The target was a DUF1902 domain-containing protein from Pseudomonadota.

Target sequence: MNPVIVVKAAFDAEAGVWIIESSDVHGLRIEAPTLEALVERIPVAIQDLLGTDLSDDALIDTPIEVIAHAGTRVRLSLAA

Starting antibody Fv, each chain numbered sequentially: VH: QVQLQESGPGLVAPSQSLSITCTVSGFSLTNSIVNWVRQPPGKGLEWLGMIDDDGDTAYNSALKSRLSISKDNSKSQVFLKMNSLHTDDTARYYCARQLQTSLAYWGQGTTLTVSS VL: DIVLTQSPASLSASVGETVTITCRASGNIGIRLAWYQQKQGKSPQLLVYYNQFLGDGVPSRFSGSGSGTQYSLKINSLQPDDFGSYYCQHYDNNVFTFGGGTKLEIK

Computed backbone of the complex, before any changes:
Amino acid sequence: MNPVIVVKAAFDAEAGVWIIESSDVHGLRIEAPTLEALVERIPVAIQDLLGTDLSDDALIDTPIEVIAHAGTRVRLSLAA
Amino acid sequence: QVQLQESGPGLVAPSQSLSITCTVSGFSLTNSIVNWVRQPPGKGLEWLGMIDDDGDTAYNSALKSRLSISKDNSKSQVFLKMNSLHTDDTARYYCARQLQTSLAYWGQGTTLTVSS
Amino acid sequence: DIVLTQSPASLSASVGETVTITCRASGNIGIRLAWYQQKQGKSPQLLVYYNQFLGDGVPSRFSGSGSGTQYSLKINSLQPDDFGSYYCQHYDNNVFTFGGGTKLEIK
Repeated sequence: MNPVIVVKAAFDAEAGVWIIESSDVHGLRIEAPTLEALVERIPVAIQDLLGTDLSDDALIDTPIEVIAHAGTRVRLSLAA
Repeated sequence: QVQLQESGPGLVAPSQSLSITCTVSGFSLTNSIVNWVRQPPGKGLEWLGMIDDDGDTAYNSALKSRLSISKDNSKSQVFLKMNSLHTDDTARYYCARQLQTSLAYWGQGTTLTVSS
Repeated sequence: DIVLTQSPASLSASVGETVTITCRASGNIGIRLAWYQQKQGKSPQLLVYYNQFLGDGVPSRFSGSGSGTQYSLKINSLQPDDFGSYYCQHYDNNVFTFGGGTKLEIK
């Protein structure tokens, strides 16, 4: 069985974009304004980083799992 | 929000040196690659060089002997220095943030005129 | 040592037309081709990366295509805001290379 490529994404509130927090494939440095756009960009960036020859007849369909998180803040009254 | 802004001297005499500063915000230089590109008036884009997150550099081979790129991560600044200026170095100078294999964010550029 | 040759060097077209700009590479460059738009007096802006993906905020009437050594940027239904210069770009081994540019002017 081929291992799943895992990519962790986080929202960078200062930059206003989703970024790559960690990746099984080294060197992944993409960003996007939405998580959907980021997910669309991940496969081609991985192909590029791994030097995949797109004309090769023997390419293997490889799963990528994208795990995303975001944080936010709220101001609340202090409890007594 | 990612921003880059160049600042430089505007007018410099031939044979002197250029120093241009790129001030960045909305991202950290400790995990980013910044490139310098220039554009002579009415002409195309010419890549000058880059500095990566570790501080390693690469330069346009035709200009390498005159170029130096450095940065100060704590000040969010990247510096371009070019020695032995010619009138042919007259151009608009840009800094740009690299994402993978392309330049996704550009500064507004600063104009350098090399003239007596 | 990749050289990018753009054609045409300049092009006149009317609003509503569809135009195609080409970029020929001196060797096989794969997917590492990007396109930039530069309006008069403005900074370049990324239009297309990895040959086919649109940059942030780029309308879907722009598209990139090609492989090997021959690449094209297509602009459907030209708008007034599309006039300016267009550059292709290749990246390999920490080196960026730009094409000579194509100036798109209003007819």

All structures and outcomes here were computed, and none was tested at the bench.

The first mutant, heavy aspartate 53 to glutamate, looked like a binder upgrade in silico. Both versions of this CDR-H2 residue formed a salt bridge with target Arg29, but glutamate's extra reach may have eased the fit. Heavy Gln100 gained a hydrogen bond to the target Ile30 backbone, while light Asp56 lost its salt bridge with target Arg41. This mutant became the current lead.

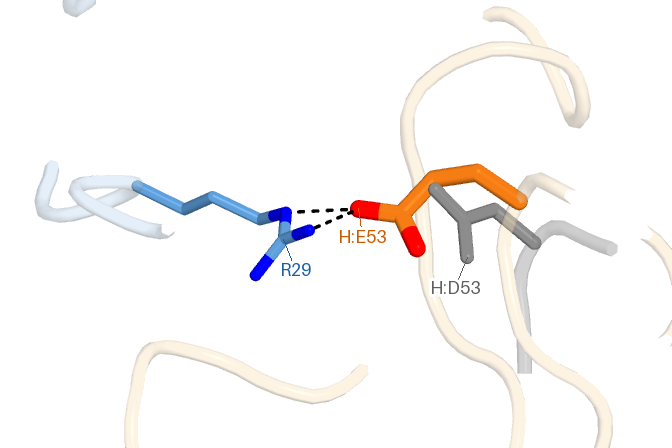
Heavy aspartate 53 to glutamate beside target Arg29, with the old side chain gray, the new one orange and the target blue. Each close-up shows one of several predicted models, with close polar atoms joined by dashes; the text goes by what most predictions agree on, which may be fewer bonds.

Light tyrosine 49 to lysine, tyrosine 50 to phenylalanine and aspartate 56 to glycine together were predicted to reduce binding sharply. Light Tyr49 had hydrogen-bonded to target Arg41, and light Asp56 had rested against target Pro33. Light Tyr50, in CDR-L2, had covered Val44, Ala45 and Asp48 on the target helix, hydrogen-bonding to the last. The mutant could not be placed reliably, so charge repulsion from the lysine and loss of the Tyr50 hydroxyl remained only possible causes.

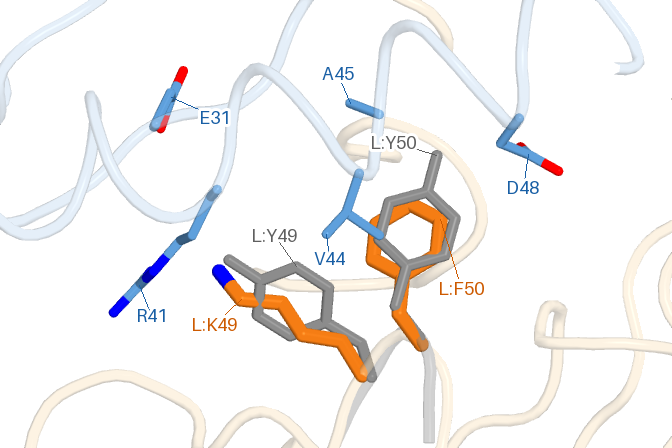
Light tyrosine 50 to phenylalanine and tyrosine 49 to lysine, overlaid on the earlier pose near target Arg41, Val44 and Asp48.

Combining heavy threonine 101 to valine, light isoleucine 29 to valine and light tyrosine 49 to phenylalanine was likely an improvement. Light Phe49, a framework residue, lay against target Arg41 instead of hydrogen-bonding to it. Heavy 101 only grazed target Asp48 before and after, and light 29 made no lasting contact. This comparison could not separate the swaps, and all three were carried into the current lead.

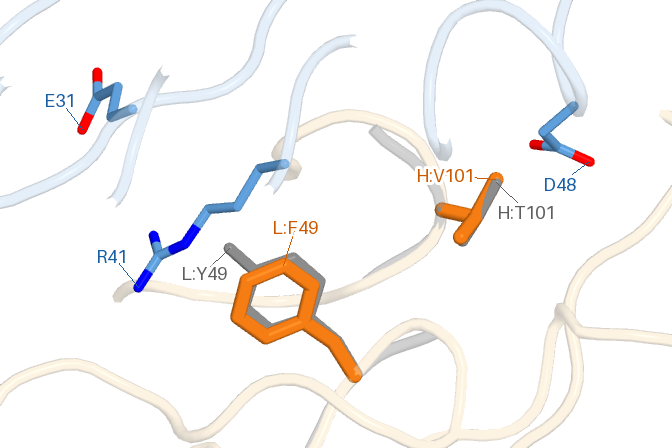
Light tyrosine 49 to phenylalanine and heavy threonine 101 to valine, with target Glu31, Arg41 and Asp48.

Heavy leucine 29 to arginine versus the current lead gave the predicted advantage to the mutant. The leucine, in CDR-H1, had made no stable target contact, and the arginine sat near the like charge of target Arg29, which hardly explained a gain. The benefit may have come through repositioning of the loop: heavy Gly26 now hydrogen-bonded backbone to backbone with target Ala15, and heavy Ser28 bonded to target Asp12. The swap was kept.

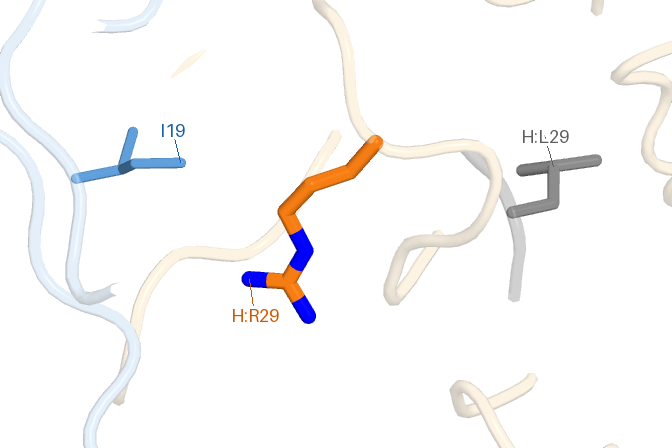
Heavy leucine 29 to arginine near target Ile19, with the old binder overlaid on the new pose.

Introduced into the current lead, heavy glycine 26 to histidine, light phenylalanine 49 to tyrosine and light glutamine 52 to tryptophan produced a large loss in predicted binding. Heavy His26 bonded to the target Glu14 backbone in place of Ala15, while heavy Gln1 and Ser28 lost their bonds to target Glu14 and Asp12. Light Tyr49 regained its hydrogen bond to target Arg41, and light Trp52 reached target Leu54. The new contacts apparently could not offset the disturbance around CDR-H1, though no swap was isolated.

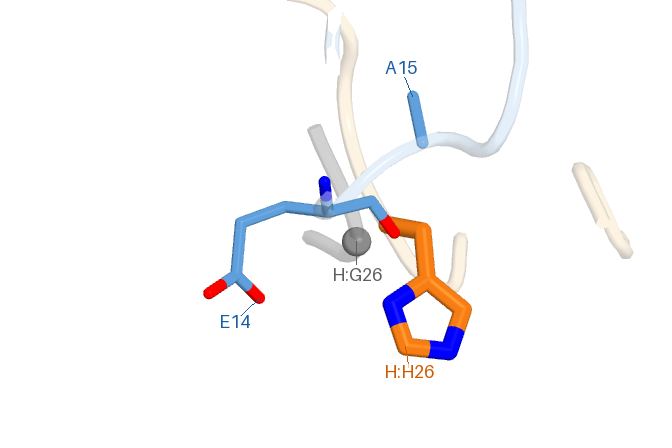
Heavy glycine 26 to histidine beside target Glu14 and Ala15.

The binder with heavy glutamine 100 to aspartate was a far weaker predicted hit than the current lead. This CDR-H3 glutamine had hydrogen-bonded to the backbone of target Gly27, Arg29 and Ile30 and nestled against the latter two. Aspartate kept only the contact with Ile30. Being shorter, charged and unable to donate hydrogen bonds, it probably could not satisfy that exposed backbone.

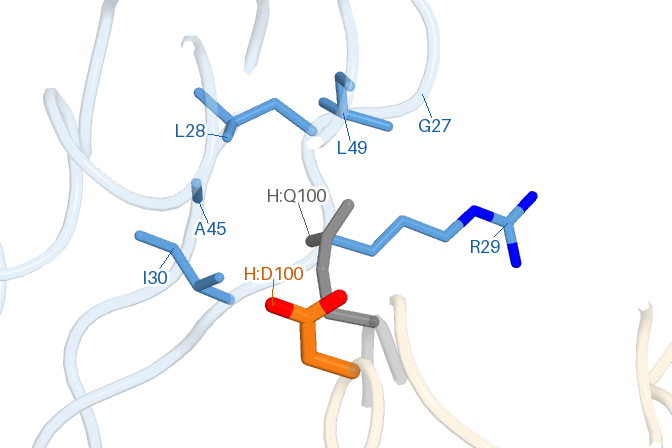
Heavy glutamine 100 to aspartate, with target Gly27, Leu28, Arg29 and Ile30.

Checked together in silico, heavy glycine 26 to histidine, heavy tyrosine 105 to proline and light phenylalanine 53 to histidine looked like a downgrade. Heavy His26 leaned on target Glu14 without glycine's bond to Ala15, and heavy Ser28 again let go of target Asp12. Heavy Pro105 lacked tyrosine's hydrogen bond to target Glu31. Light Phe53 had spanned target Glu40, Arg41 and Val44, whereas the smaller, more polar histidine met only Val44. Any of these losses could have contributed.

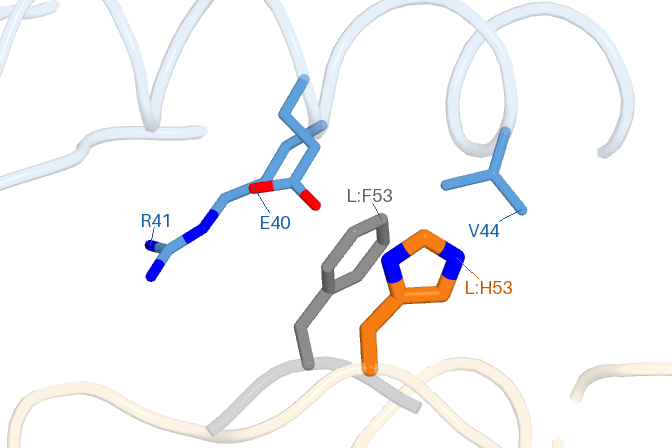
Light phenylalanine 53 to histidine beside target Glu40, Arg41 and Val44.

For light isoleucine 31 to valine, arginine 32 to serine and tyrosine 50 to serine, the predicted call was much reduced binding. Light Val31 still touched target Asp48, but light Ser32 offered it a hydrogen bond where arginine had made a salt bridge. Light Ser50 merely brushed target Val44. The smaller side chains probably left the helix poorly covered, even though heavy Gln100 picked up contacts with target Ala45 and Leu49.

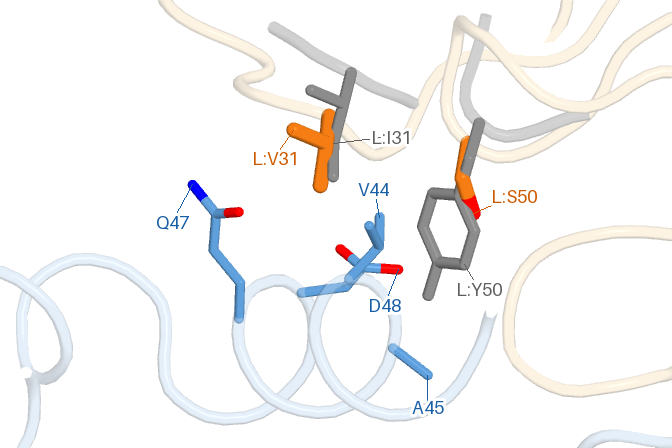
Light tyrosine 50 to serine and isoleucine 31 to valine, with target Val44, Ala45 and Asp48.

Heavy glutamine 100 to aspartate, joined by light isoleucine 31 to tyrosine and glutamine 52 to methionine, was likely a major setback. Light Tyr31 extended over target Val44, Gln47 and Asp48, hydrogen-bonding to Gln47, and light Met52 settled against Val44. However, heavy Asp100 again lacked glutamine's bonds to the target backbone, and heavy Tyr105 lost its bond to target Glu31. The added helix contacts did not rescue a swap that had already fared badly alone.

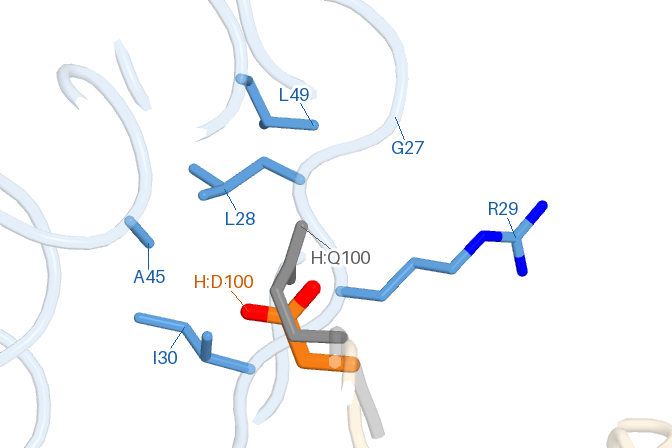
Heavy glutamine 100 to aspartate in this combination, with target Gly27, Arg29 and Ile30.

Light phenylalanine 49 to tyrosine alone, versus the current lead, left the predicted advantage with the lead. The restored hydroxyl hydrogen-bonded to target Arg41, but heavy Gln100 lost its bonds to target Gly27 and Ile30, and light Phe53 slipped off target Glu40. A local bond may thus have cost a better overall fit, suggesting that phenylalanine had contributed to the third mutant's gain.

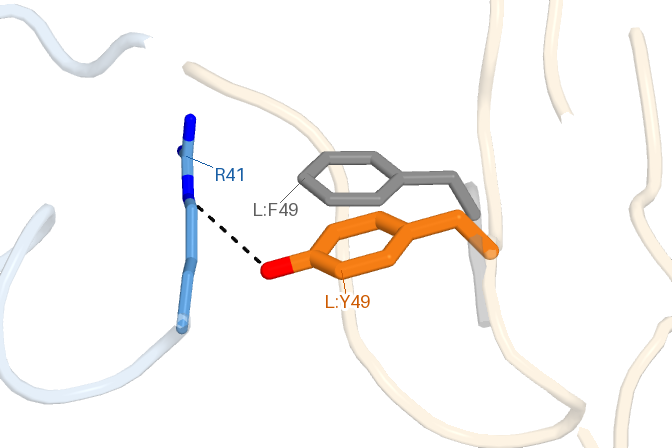
Light phenylalanine 49 to tyrosine beside target Arg41.

Introduced into the current lead, heavy serine 28 to glycine produced no net change in predicted binding. Serine had bonded to target Asp12 through both hydroxyl and backbone. Glycine kept the backbone bond, so the hydroxyl appeared dispensable. The lead stayed as it was.

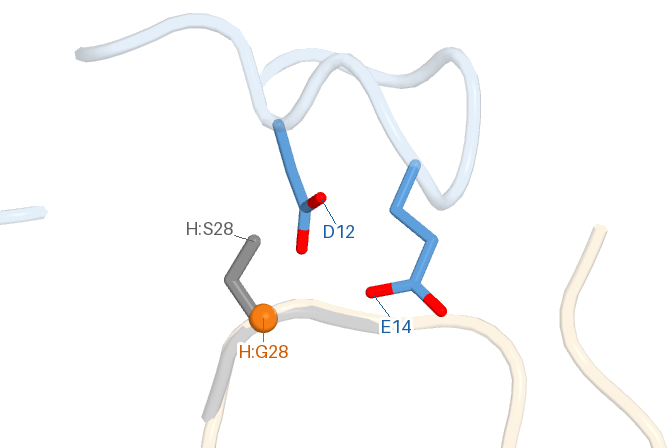
Heavy serine 28 to glycine near target Asp12 and Glu14.

The binder with heavy serine 28 to alanine was predicted to be a comparable hit to the current lead. Alanine also retained only the backbone bond to target Asp12, supporting the idea that loop placement mattered more here than the choice of small side chain. It was not adopted.

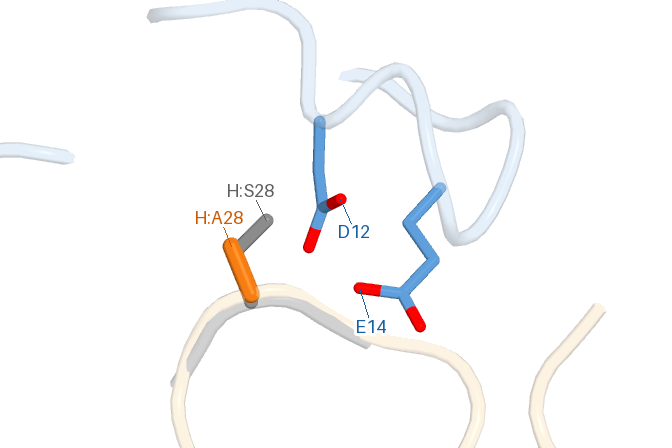
Heavy serine 28 to alanine near target Asp12 and Glu14.

Light arginine 32 to glycine looked like a binder downgrade in silico. The CDR-L1 arginine had lain against target Asp48 and paired with its charge, while glycine made no lasting contact. Losing that long, positive side chain was the likely cause, and a new contact between heavy Gln100 and target Ala45 did not compensate.

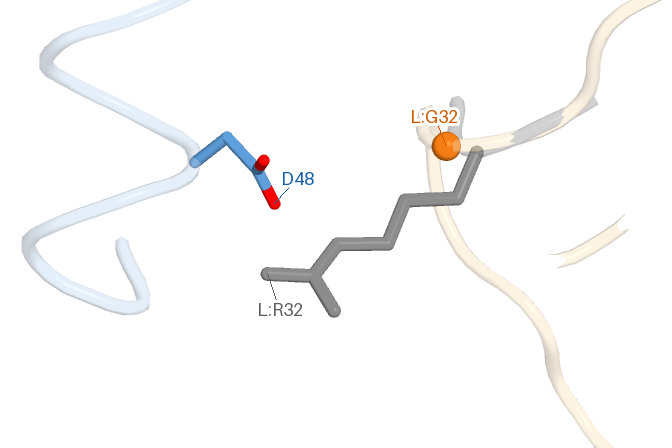
Light arginine 32 to glycine beside target Asp48.

Light isoleucine 31 to threonine was predicted to do essentially nothing to binding. Isoleucine had rested on target Asp48, whereas threonine only skimmed Asp48 and Leu54. Unlike its arginine neighbor, this residue seemed to contribute little. The current lead was retained.

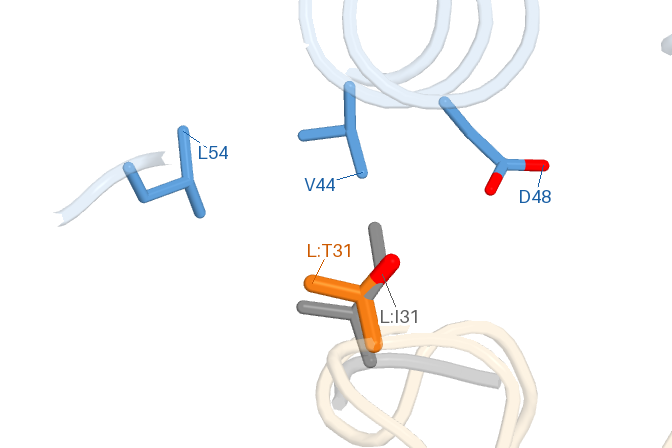
Light isoleucine 31 to threonine, with target Val44, Asp48 and Leu54.

Heavy valine 101 to asparagine was likely a wash. Asparagine hydrogen-bonded to target Asp48, which valine had hardly reached. That carboxylate already had partners in light Arg32 and Tyr50, and the new bond may only have repaid the cost of displacing water. Valine stayed.

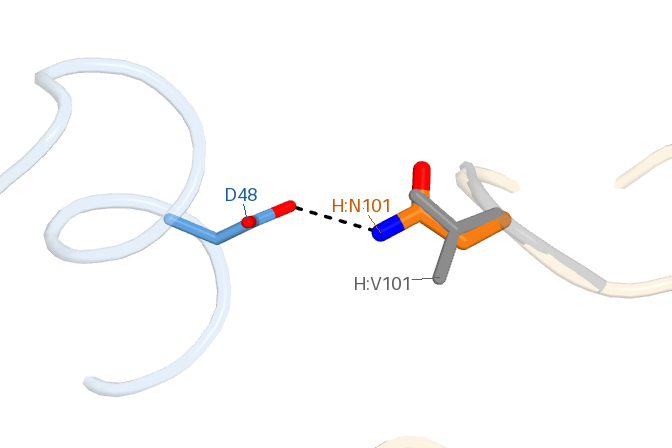
Heavy valine 101 to asparagine beside target Asp48.

The best design was the fourth mutant, carrying heavy Arg29, Glu53 and Val101 with light Val29 and Phe49. It had a confidently modelled interface and far better predicted binding than the start.

Final sequence: VH: QVQLQESGPGLVAPSQSLSITCTVSGFSRTNSIVNWVRQPPGKGLEWLGMIDEDGDTAYNSALKSRLSISKDNSKSQVFLKMNSLHTDDTARYYCARQLQVSLAYWGQGTTLTVSS VL: DIVLTQSPASLSASVGETVTITCRASGNVGIRLAWYQQKQGKSPQLLVFYNQFLGDGVPSRFSGSGSGTQYSLKINSLQPDDFGSYYCQHYDNNVFTFGGGTKLEIK

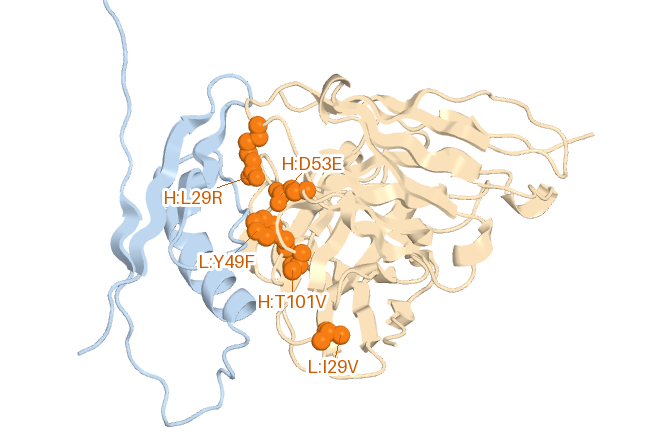
The final complex, with the target pale blue, the binder pale orange and side chains changed from the start as orange spheres.

Along the target's Gly27 to Glu31 loop, the predictions favored glutamine at heavy 100 to hydrogen-bond with the backbone, and glutamate at heavy 53 opposite target Arg29. Heavy Arg97 and Tyr105 engaged target Glu31, though neither was varied alone. Near target Asp12 to Ala15, they favored the CDR-H1 arrangement seen with heavy Arg29 and Gly26, with heavy 28 tolerating serine, alanine or glycine.

On the target helix, they favored a positive side chain at light 32 for Asp48 and phenylalanine over tyrosine at light 49 for Arg41. Aromatic cover from light Tyr50 and Phe53 also seemed worth keeping, while light 31 and heavy 101 allowed some latitude. The swaps to avoid were aspartate at heavy 100, glycine at light 32 and, on evidence from combinations only, histidine at heavy 26 or serine at light 50. An added hydrogen bond did not by itself improve predicted binding.